Tuning an antibody against a Streptomyces DUF6416 protein

A tyrosine in a loop near the start of the target chain was the landmark of this binding site, a broad aromatic ring beside a stretch of largely nonpolar helix. The target was a DUF6416 domain-containing protein from Streptomyces yangpuensis, and the binder was an antibody Fv. Every structure and every effect on binding described here came from computation, not experiment.

Target sequence: MRYLNETDPEWDRHDGGAGHDEAPWGTADGDLAHEYLAALRAQGTDNARRVFDHLVEHPGAQVTSAELDERVLGAPAGEVNPHRVSGVVSAMCKPLEGAGRRYPFTWWEQEVGVGARYGVRPSVAAVFLAARIRLDRGAGPS

Starting antibody: VH: QVQLQQSGAELVKPGASVKISCKASGYTFDDEQFNWVKQRPGKGLEWIGQIILDSGFTNYNGKFKGKATLTADKSSSTAYMQFSSLTSEDSAVYFCARDIIGLYLAFDYWGQGTTLTVSS VL: DIQMTQTTSSLSASLGDRVSISCRASQDILVFLNWYQQKPDGTVKLLIHYSEELASGVPSRFSGSGFGTDYSLTITNLEQEDIATYFCQQNYLPPITFGAGTKLEIK

Predicted structure:
């Protein structure tokens, strides 16, 4: 995995940030982050939750679609398919449609054989990790 | 069972270089990060930086960038910290400490410390 | 850089007492606050991570609390082995920073 520091300009590239005109995530967004995580857990599969959990557990890492398919989605040796991950990422975006929020992750252009790369800025990962701790303890926004 | 064994105390002159080692044992070596921490009496604890053993990625506290160099040898499970151009302000106890990526910079195991004395 | 302040540099208490050690961050660090114990021989041990999660093997008489900027470590039923210096540390953003420590002594 390749790591980017908090201030790396790659976090703010247009082609790497869906909804770049939308509000970024900060420490005041704990309730919305909690709602997002709850929405991921409510989906019919765990794939979006598991991919997002992996990204926030590796703050600053650029993780390839191939790595996500193998290490998170459990693709067997010789069956790794980076394109499977793009469908999971679409499911990861669904809870934020119309919310006026930048996606919590950044993505970077596809490379042959490895697919796109995905990552979460360290300060954003911290917001979601704090919300996850709250959700796991049973504290909801109610 | 996890152990971080650091190299012994160093007594050096100003302007010298020194390399401190930290050998890990007692676990399966994986996505772990080695961190280095400086402790001077009365000055508290200062984080120097981290190295990810698998990738060699480093992240330095800006105060120590250009002063400390972190390296690692994956085959021997050993992390190294090298200082150059030592001054008396570098006299301290230096710890290596481990976290795993899932804990995110929470140091669950610490080495015994290495005392560095820079003296004329 | 995020400054971590432990305003009490030392405190004395009796065996069996309940003590609390405070730590304040210069900005919101959510729950990314850890506590460490350094024994007189210099050995360091993680006590608490994520503000209140007890590390493996740590006695239940230790507890942590707090969010945002204000955090505390509480020790109940104080024992002789609790003589140590206690440091808070934020892991919200690099550079990782520590409080100056609170030295606990038994009367």
């Amino acid at each position: 995995m390749r790591y980017l520091n908090e201030t790396d300009p790659e976090w703010d590239r247009h082609d790497g940030g869906a909804g770049h005109d939308e509000a970024p995530w900060g420490t005041a967004d704990g309730d919305l982050a909690h709602e997002y995580l709850a929405a991921l857990r409510a989906q019919g599969t765990d794939n979006a939750r598991r991919v997002f959990d992996h990204l926030v557990e590796h703050p600053g890492a650029q993780v390839t679609s191939a790595e996500l398919d193998e290490r998170v989605l459990g693709a067997p040796a010789g069956e790794v398919n980076p394109h499977r991950v793009s469908g999971v990422v679409s499911a990861m975006c669904k809870p934020l449609e119309g919310a006026g929020r930048r996606y919590p992750f950044t993505w970077w252009e596809q490379e042959v054989g490895v697919g796109a790369r995905y990552g979460v800025r360290p300060s954003v990962a911290a917001v979601f990790l704090a919300a996850r701790i709250r959700l796991d303890r049973g504290a909801g926004p109610s | 069972q996890v152990q971080l064994q650091q190299s012994g105390a160093e007594l050096v002159k100003p302007g010298a270089s020194v390399k401190i080692s930290c050998k890990a044992s007692g676990y399966t070596f994986d996505d772990e990060q080695f961190n280095w921490v400086k402790q001077r009496p009365g000055k508290g604890l200062e984080w120097i930086g981290q190295i990810i053993l698998d990738s060699g990625f480093t992240n330095y506290n800006g105060k120590f960038k250009g002063k400390a160099t972190l390296t690692a040898d994956k085959s021997s499970s050993t992390a190294y910290m090298q200082f150059s151009s030592l001054t008396s302000e570098d006299s301290a106890v230096y710890f290596c400490a481990r976290d795993i990526i899932g804990l995110y910079l929470a140091f669950d195991y610490w080495g015994q410390g290495t005392t560095l004395t820079v003296s004329s | 850089d995020i400054q971590m302040t432990q305003t009490t540099s030392s405190l004395s208490a009796s065996l069996g007492d309940r003590v609390s050690i405070s730590c304040r961050a210069s900005q919101d660090i959510l729950v990314f606050l850890n506590w460490y114990q350094q024994k007189p021989d210099g050995t360091v041990k993680l006590l608490i991570h994520y503000s209140e999660e007890l590390a493996s093997g740590v006695p239940s008489r230790f507890s942590g609390s707090g969010f945002g900027t204000d955090y505390s470590l509480t020790i109940t039923n104080l024992e002789q082995e609790d003589i140590a210096t206690y440091f808070c540390q934020q892991n919200y953003l690099p550079p990782i920073t520590f409080g100056a420590g609170t030295k606990l002594e038994i009367k």

Numbering runs sequentially along each chain. At the outset, heavy-chain I52 and F57 rested against that tyrosine, target Y3, while heavy-chain I101 and Y104 met target H58 and P59. The light chain covered the target's helix from P122 to R137. Salt bridges joined heavy-chain D31 to target R71, and light-chain E52 and E53 to target R137. At each step, a script made one mutation in the best design so far, called the parent sequence.

Step 1. As a result of heavy-chain Y104P, in CDR-H3, predicted affinity toward the target fell. The tyrosine had leaned on target P59, and the proline variant could not be placed reliably on the target. Proline both removes the aromatic ring and restricts the backbone, and either change may have mattered in this sequence. The starting design remained the parent.

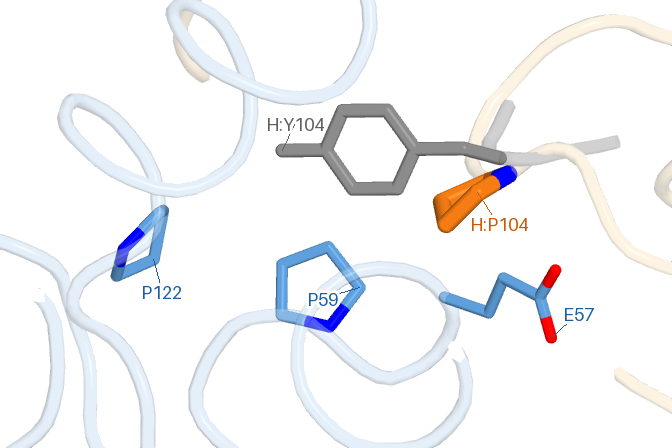
Heavy-chain Y104P is overlaid on the parent's pose, with the old side chain in gray, the new one in orange, and target E57, P59 and P122 in blue. Throughout, dashed lines are the polar contacts of just the one model drawn; the description keeps to bonds found in a majority of the models.

Step 2. Heavy-chain S55L, in CDR-H2, was evaluated for its effect on binding, and the computed call was favorable. Serine had only grazed target M1, whereas leucine settled against target H58, plausibly because a longer nonpolar side chain could cover the histidine ring. Heavy-chain D54 also gained contact with target R71, and heavy-chain F57 with target A61, although light-chain L93 lost touch with target E6. The mutation was carried forward.

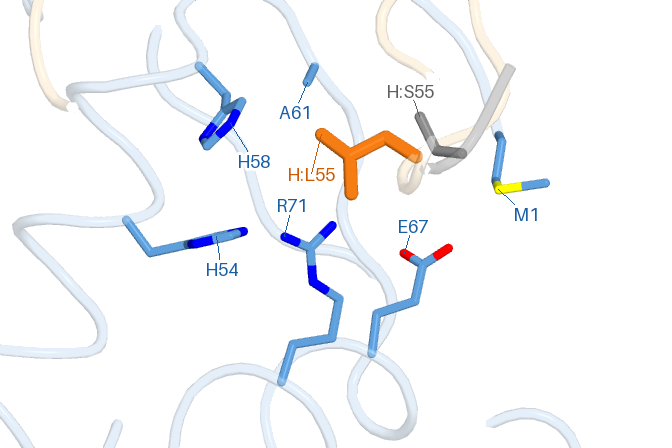
Heavy-chain S55L is shown near target M1, H58, A61 and R71, with the old binder overlaid on the new pose.

Step 3. In the predictions, light-chain P94N appeared to compromise binding severely. This CDR-L3 proline had only brushed target Y3 and P122, yet the asparagine variant had no dependable binding pose. Such faint contacts did not explain the loss, so the proline's role may have been to shape its loop.

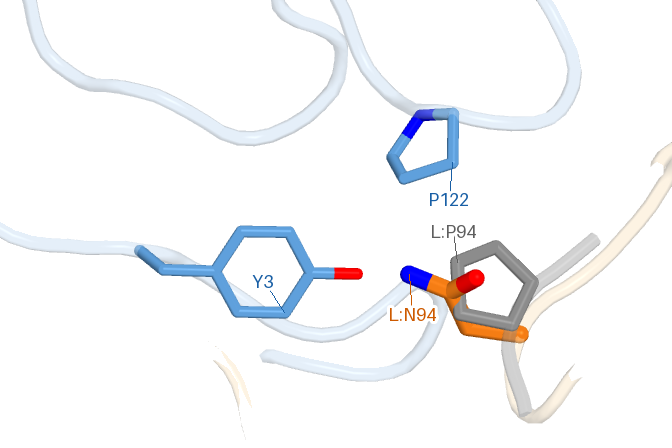
Light-chain P94N is overlaid on the parent's pose beside target Y3 and P122.

Step 4. With heavy-chain N59A, the antibody's modelled hold on the target loosened greatly. The CDR-H2 asparagine had lain against target Y3, and with alanine the arrangement of the complex became uncertain. A methyl group was probably too short to replace the flat amide beside the tyrosine ring.

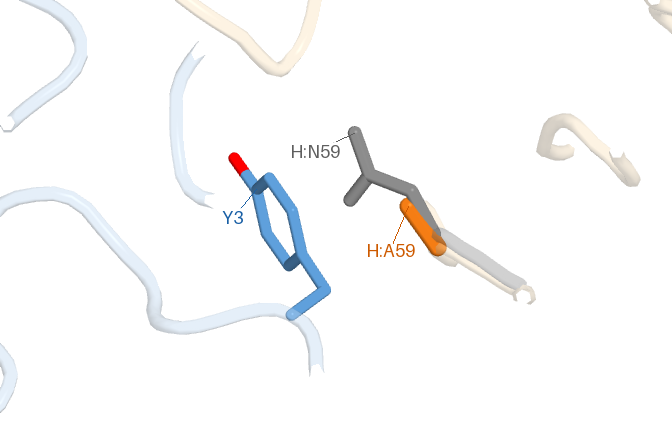
Heavy-chain N59A is overlaid on the parent's pose next to target Y3.

Step 5. The light-chain L30A variant showed a large loss of predicted affinity. In CDR-L1, leucine had spanned target T27, in a loop, and target A130, on the helix. No convincing pose emerged for alanine, which presumably lacked the reach to connect those surfaces.

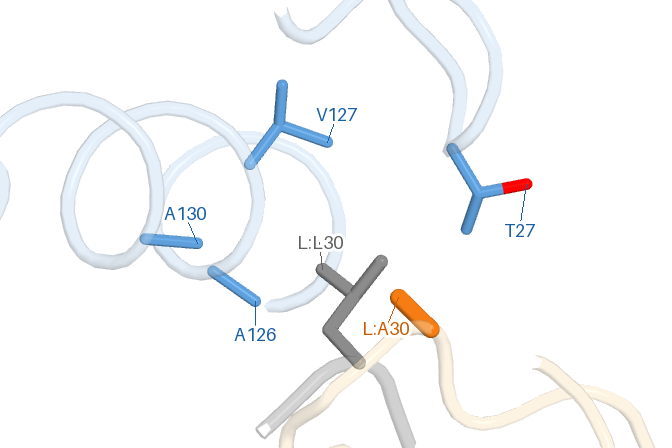
Light-chain L30A is shown with target T27, A126, V127 and A130.

Step 6. As a result of heavy-chain Y104T, predicted affinity dropped sharply. The tyrosine's contact with target P59 gave way to a complex that could not be modelled with confidence. Threonine is short, polar and branched close to the backbone, which may have made it a poor partner for the target's nonpolar proline ring.

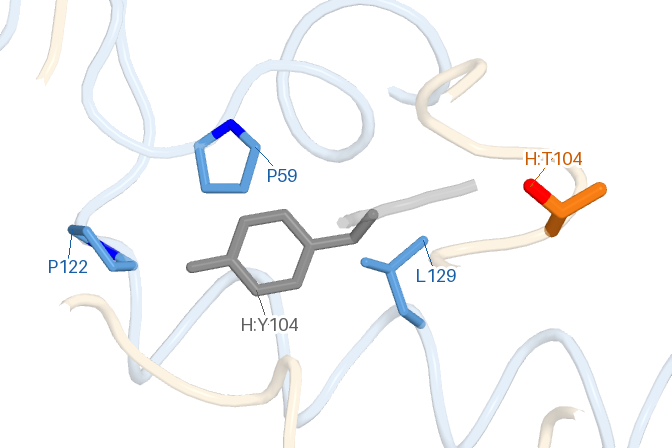
Heavy-chain Y104T is overlaid on the parent's pose near target P59, P122 and L129.

Step 7. For heavy-chain G102E, the computed verdict on binding was strongly unfavorable. This CDR-H3 glycine had hydrogen-bonded through its backbone to target R132, and the variant had no trustworthy pose. Adding a side chain may have disturbed the loop geometry behind that bond, and a negative charge near target E57 could have added repulsion.

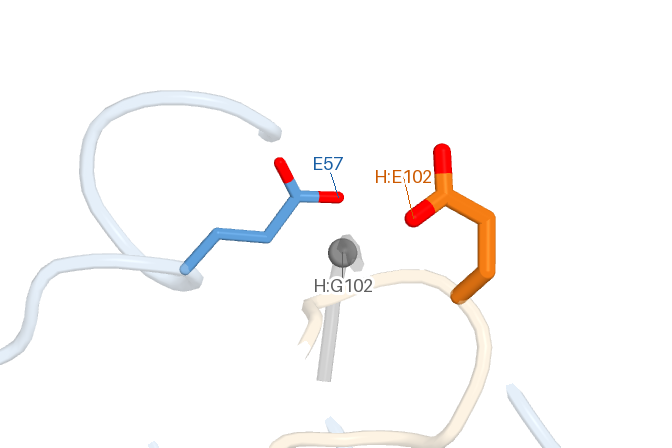
Heavy-chain G102E is overlaid on the parent's pose beside target E57.

Step 8. Light-chain L30P appeared to weaken predicted binding greatly. Like alanine before it, proline replaced the leucine touching target T27 and A130 and left the antibody without a well-defined position. Both results suggested a need for side-chain length here, and proline may also have strained CDR-L1.

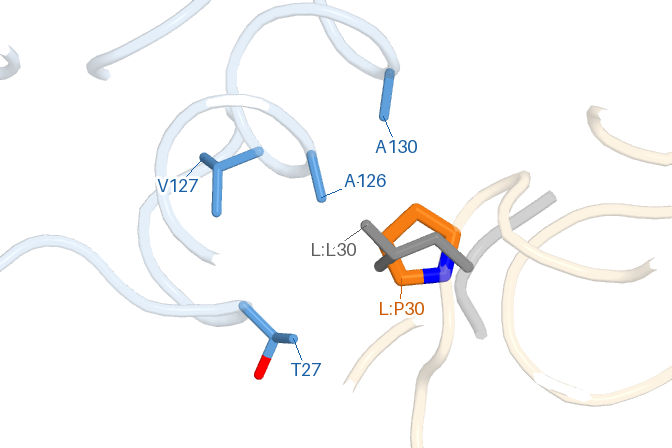
Light-chain L30P is shown with target T27, A126, V127 and A130.

Step 9. With light-chain Y92F, the modelled hold on the target tightened. The CDR-L3 ring kept its contact with target A126 and now also met target T27, while neighboring light-chain L93 regained target E6. Phenylalanine is tyrosine without the hydroxyl, so shedding that polar group probably let the ring sit more snugly. This variant became the parent sequence.

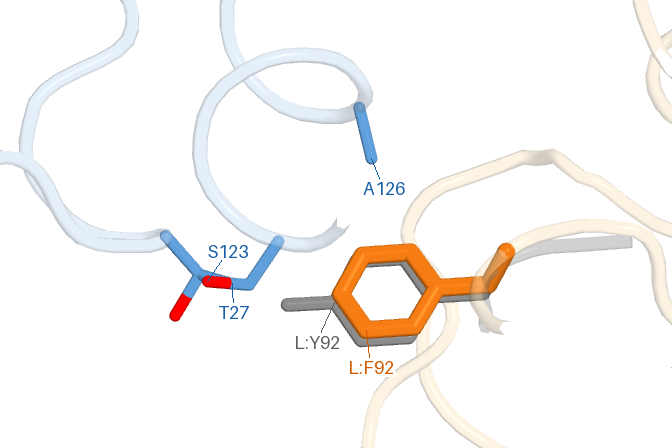
Light-chain Y92F is shown with target T27, S123 and A126.

Step 10. The light-chain P94F variant gave a steep fall in predicted affinity. Where proline had skimmed target Y3 and P122, the larger side chain yielded no reliable complex. Polar and aromatic replacements had now both fared badly, supporting the inference that proline's backbone constraint was what counted.

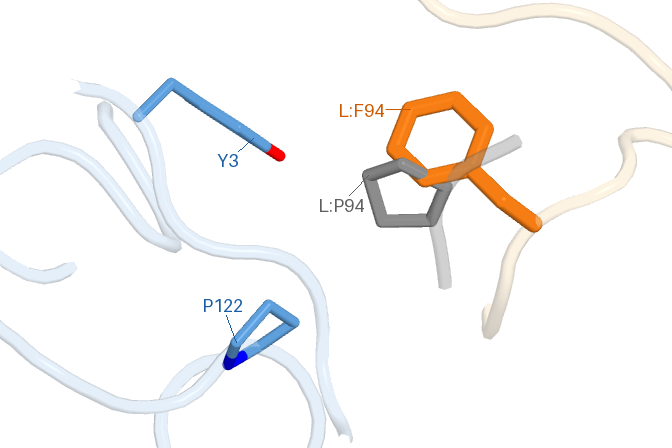
Light-chain P94F is shown beside target Y3 and P122.

Step 11. As a result of heavy-chain G102F, computed affinity declined. Phenylalanine found contacts with target E57 and H58, but the backbone hydrogen bond to target R132 was gone. The added packing apparently did not repay that loss. As with glutamate, a side chain may have prevented the conformation that glycine allowed.

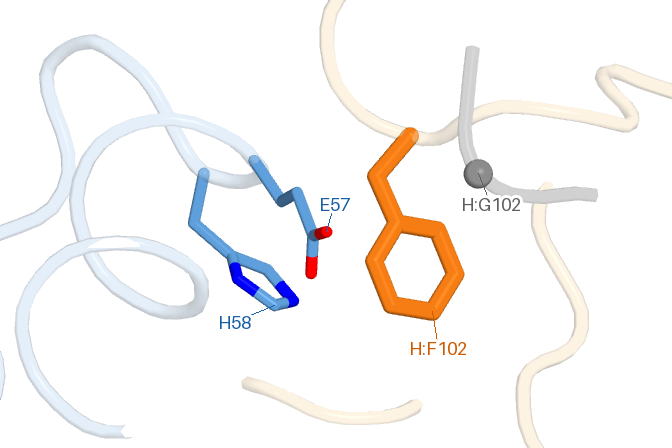
Heavy-chain G102F is shown with target E57 and H58, with the old binder overlaid on the new pose.

Step 12. Light-chain F32Y was assessed for its effect on binding, and the prediction was strongly unfavorable. The CDR-L1 phenylalanine had nestled among target A126, L129 and A130, and the tyrosine variant could not be positioned with any certainty. Those nonpolar side chains offer no hydrogen-bond partner, so burying a hydroxyl among them was probably costly.

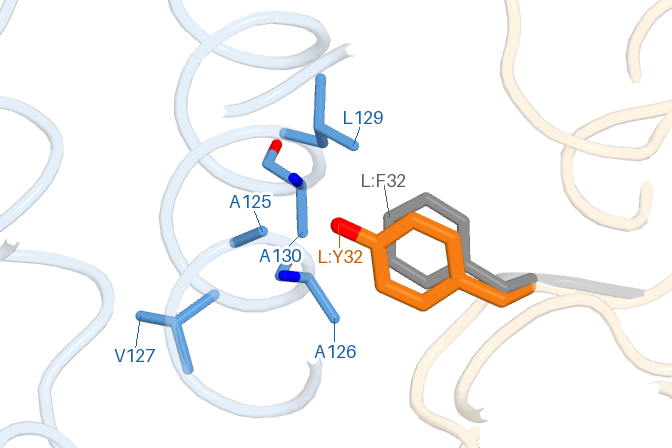
Light-chain F32Y is overlaid on the parent's pose near target A126, L129 and A130.

Step 13. According to the calculations, light-chain Y50E appeared to boost binding. In CDR-L2, tyrosine and glutamate both lay against target I133, so the contacts did not explain the gain. Extra negative charge may have suited a helix carrying target R132 and R137, although no new salt bridge appeared. The mutation joined the parent sequence.

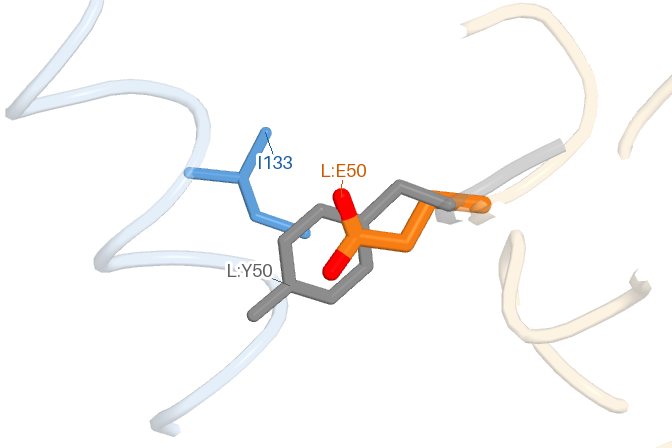
Light-chain Y50E is shown next to target I133.

Step 14. With heavy-chain A106P, the predicted grip on the target loosened drastically. The alanine had made no consistent contact with the target, yet the variant lacked a credible pose. The effect was probably indirect, since proline removes a backbone hydrogen-bond donor and could have reshaped CDR-H3.

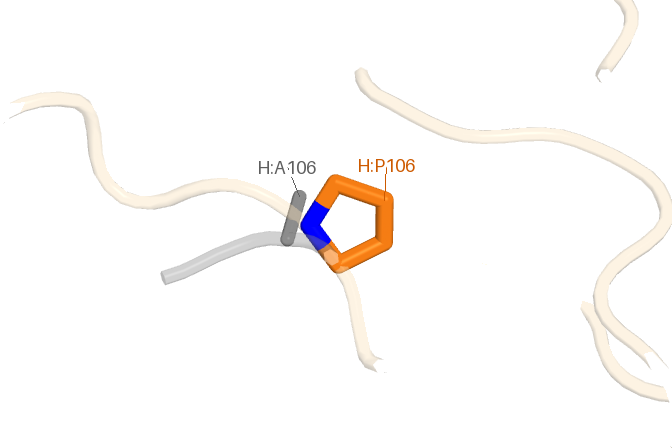
Heavy-chain A106P is shown with no target residue close enough to draw.

Step 15. Heavy-chain Y104P, tried again on the current parent, brought a large gain in predicted affinity. Tyrosine had touched target P59, while proline fitted against target E57, P59 and L129, suggesting that its compact ring let the loop draw closer. The mutation was kept. It had lost in step 1, but the parent had since acquired heavy-chain S55L and light-chain Y92F and Y50E. No variant isolated which of these changed the outcome.

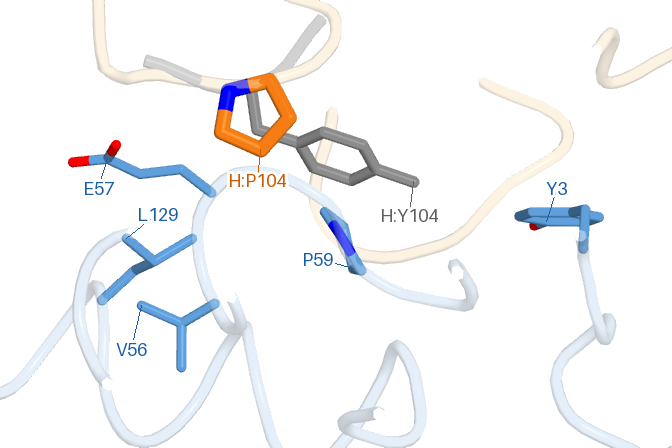
Heavy-chain Y104P is shown among target Y3, V56, E57, P59 and L129.

Step 16. As a result of heavy-chain L55S, a return to the original serine, predicted affinity decreased. Leucine's packing against target H58 was replaced by a glancing contact with target R71. Heavy-chain D54 also lost both its packing and its backbone hydrogen bond with that arginine. This mirrored step 2 and suggested that leucine helped seat its neighbor, as well as making its own contact. Leucine stayed.

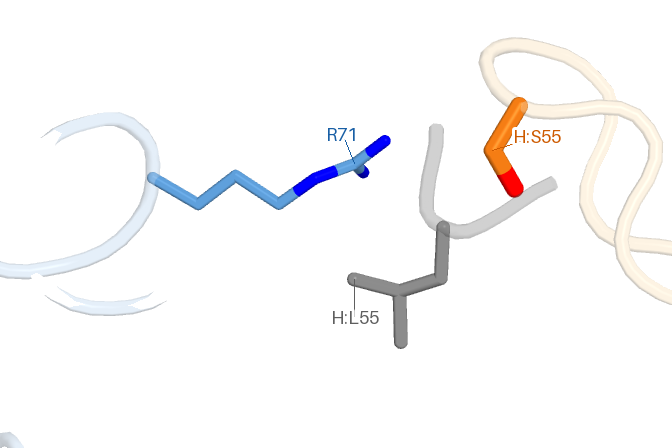
Heavy-chain L55S is shown near target R71, with the old binder overlaid on the new pose.

Step 17. Light-chain L30E was evaluated for binding, and the computed call was unfavorable. Glutamate still reached target T27 and A130, as leucine had, so the contacts alone did not account for the decline. Its length may explain why the setback was milder than with alanine or proline, while its charge probably suited this largely nonpolar spot less well than leucine did.

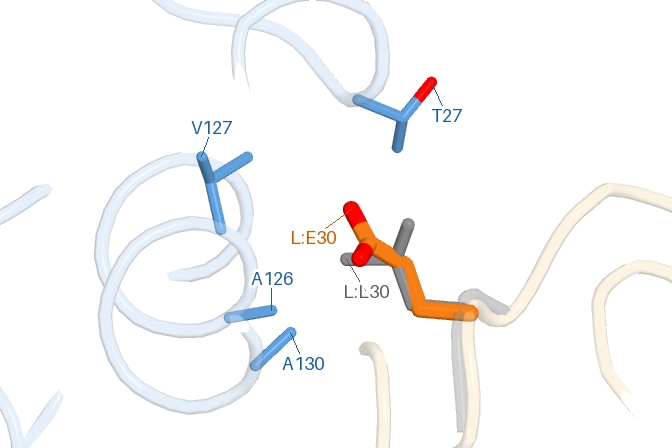
Light-chain L30E is shown with target T27, A126, V127 and A130.

The best design was the one from step 15, carrying heavy-chain S55L and Y104P with light-chain Y50E and Y92F. It was predicted to bind far better than the starting antibody, and its interface was modelled with confidence.

Final antibody: VH: QVQLQQSGAELVKPGASVKISCKASGYTFDDEQFNWVKQRPGKGLEWIGQIILDLGFTNYNGKFKGKATLTADKSSSTAYMQFSSLTSEDSAVYFCARDIIGLPLAFDYWGQGTTLTVSS VL: DIQMTQTTSSLSASLGDRVSISCRASQDILVFLNWYQQKPDGTVKLLIHESEELASGVPSRFSGSGFGTDYSLTITNLEQEDIATYFCQQNFLPPITFGAGTKLEIK

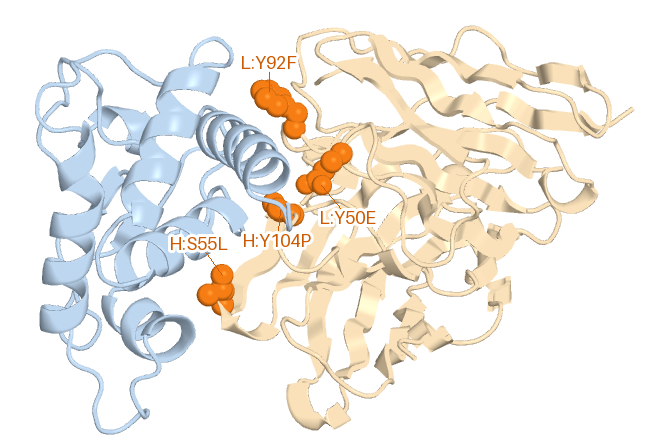
The whole final complex is shown with the target in pale blue, the antibody in pale orange, and the side chains that differ from the start as orange spheres.

Along the target's helix, the predictions favored nonpolar light-chain side chains. F32 covered target A126, L129, A130 and I133, and F92 met target T27 and A126, with phenylalanine preferred over tyrosine at both positions. Light-chain L30 linked target T27 to A130, apparently needing both its length and its lack of charge. Farther along, acidic residues were welcome: light-chain E50 lay against target I133, and light-chain E52 and E53, which were never varied, paired with target R137.

In the heavy chain, the predictions favored leucine at 55 against target H58, with neighboring D54 forming a salt bridge to target R71. They also favored keeping asparagine at 59 beside target Y3 and glycine at 102 for its backbone bond to target R132. Proline at 104 suited the surface formed by target E57, P59 and L129, but only in the later parent, so a rejected mutation can deserve another try once the sequence around it has changed.

The changes predicted to hurt binding included shortening light-chain L30 or heavy-chain L55 and N59, putting threonine at heavy-chain 104, and adding bulk at heavy-chain 102. Replacing light-chain P94 or introducing proline at heavy-chain 106 was also heavily disfavored, probably because residues with little or no target contact still shaped the loops that carried the interface.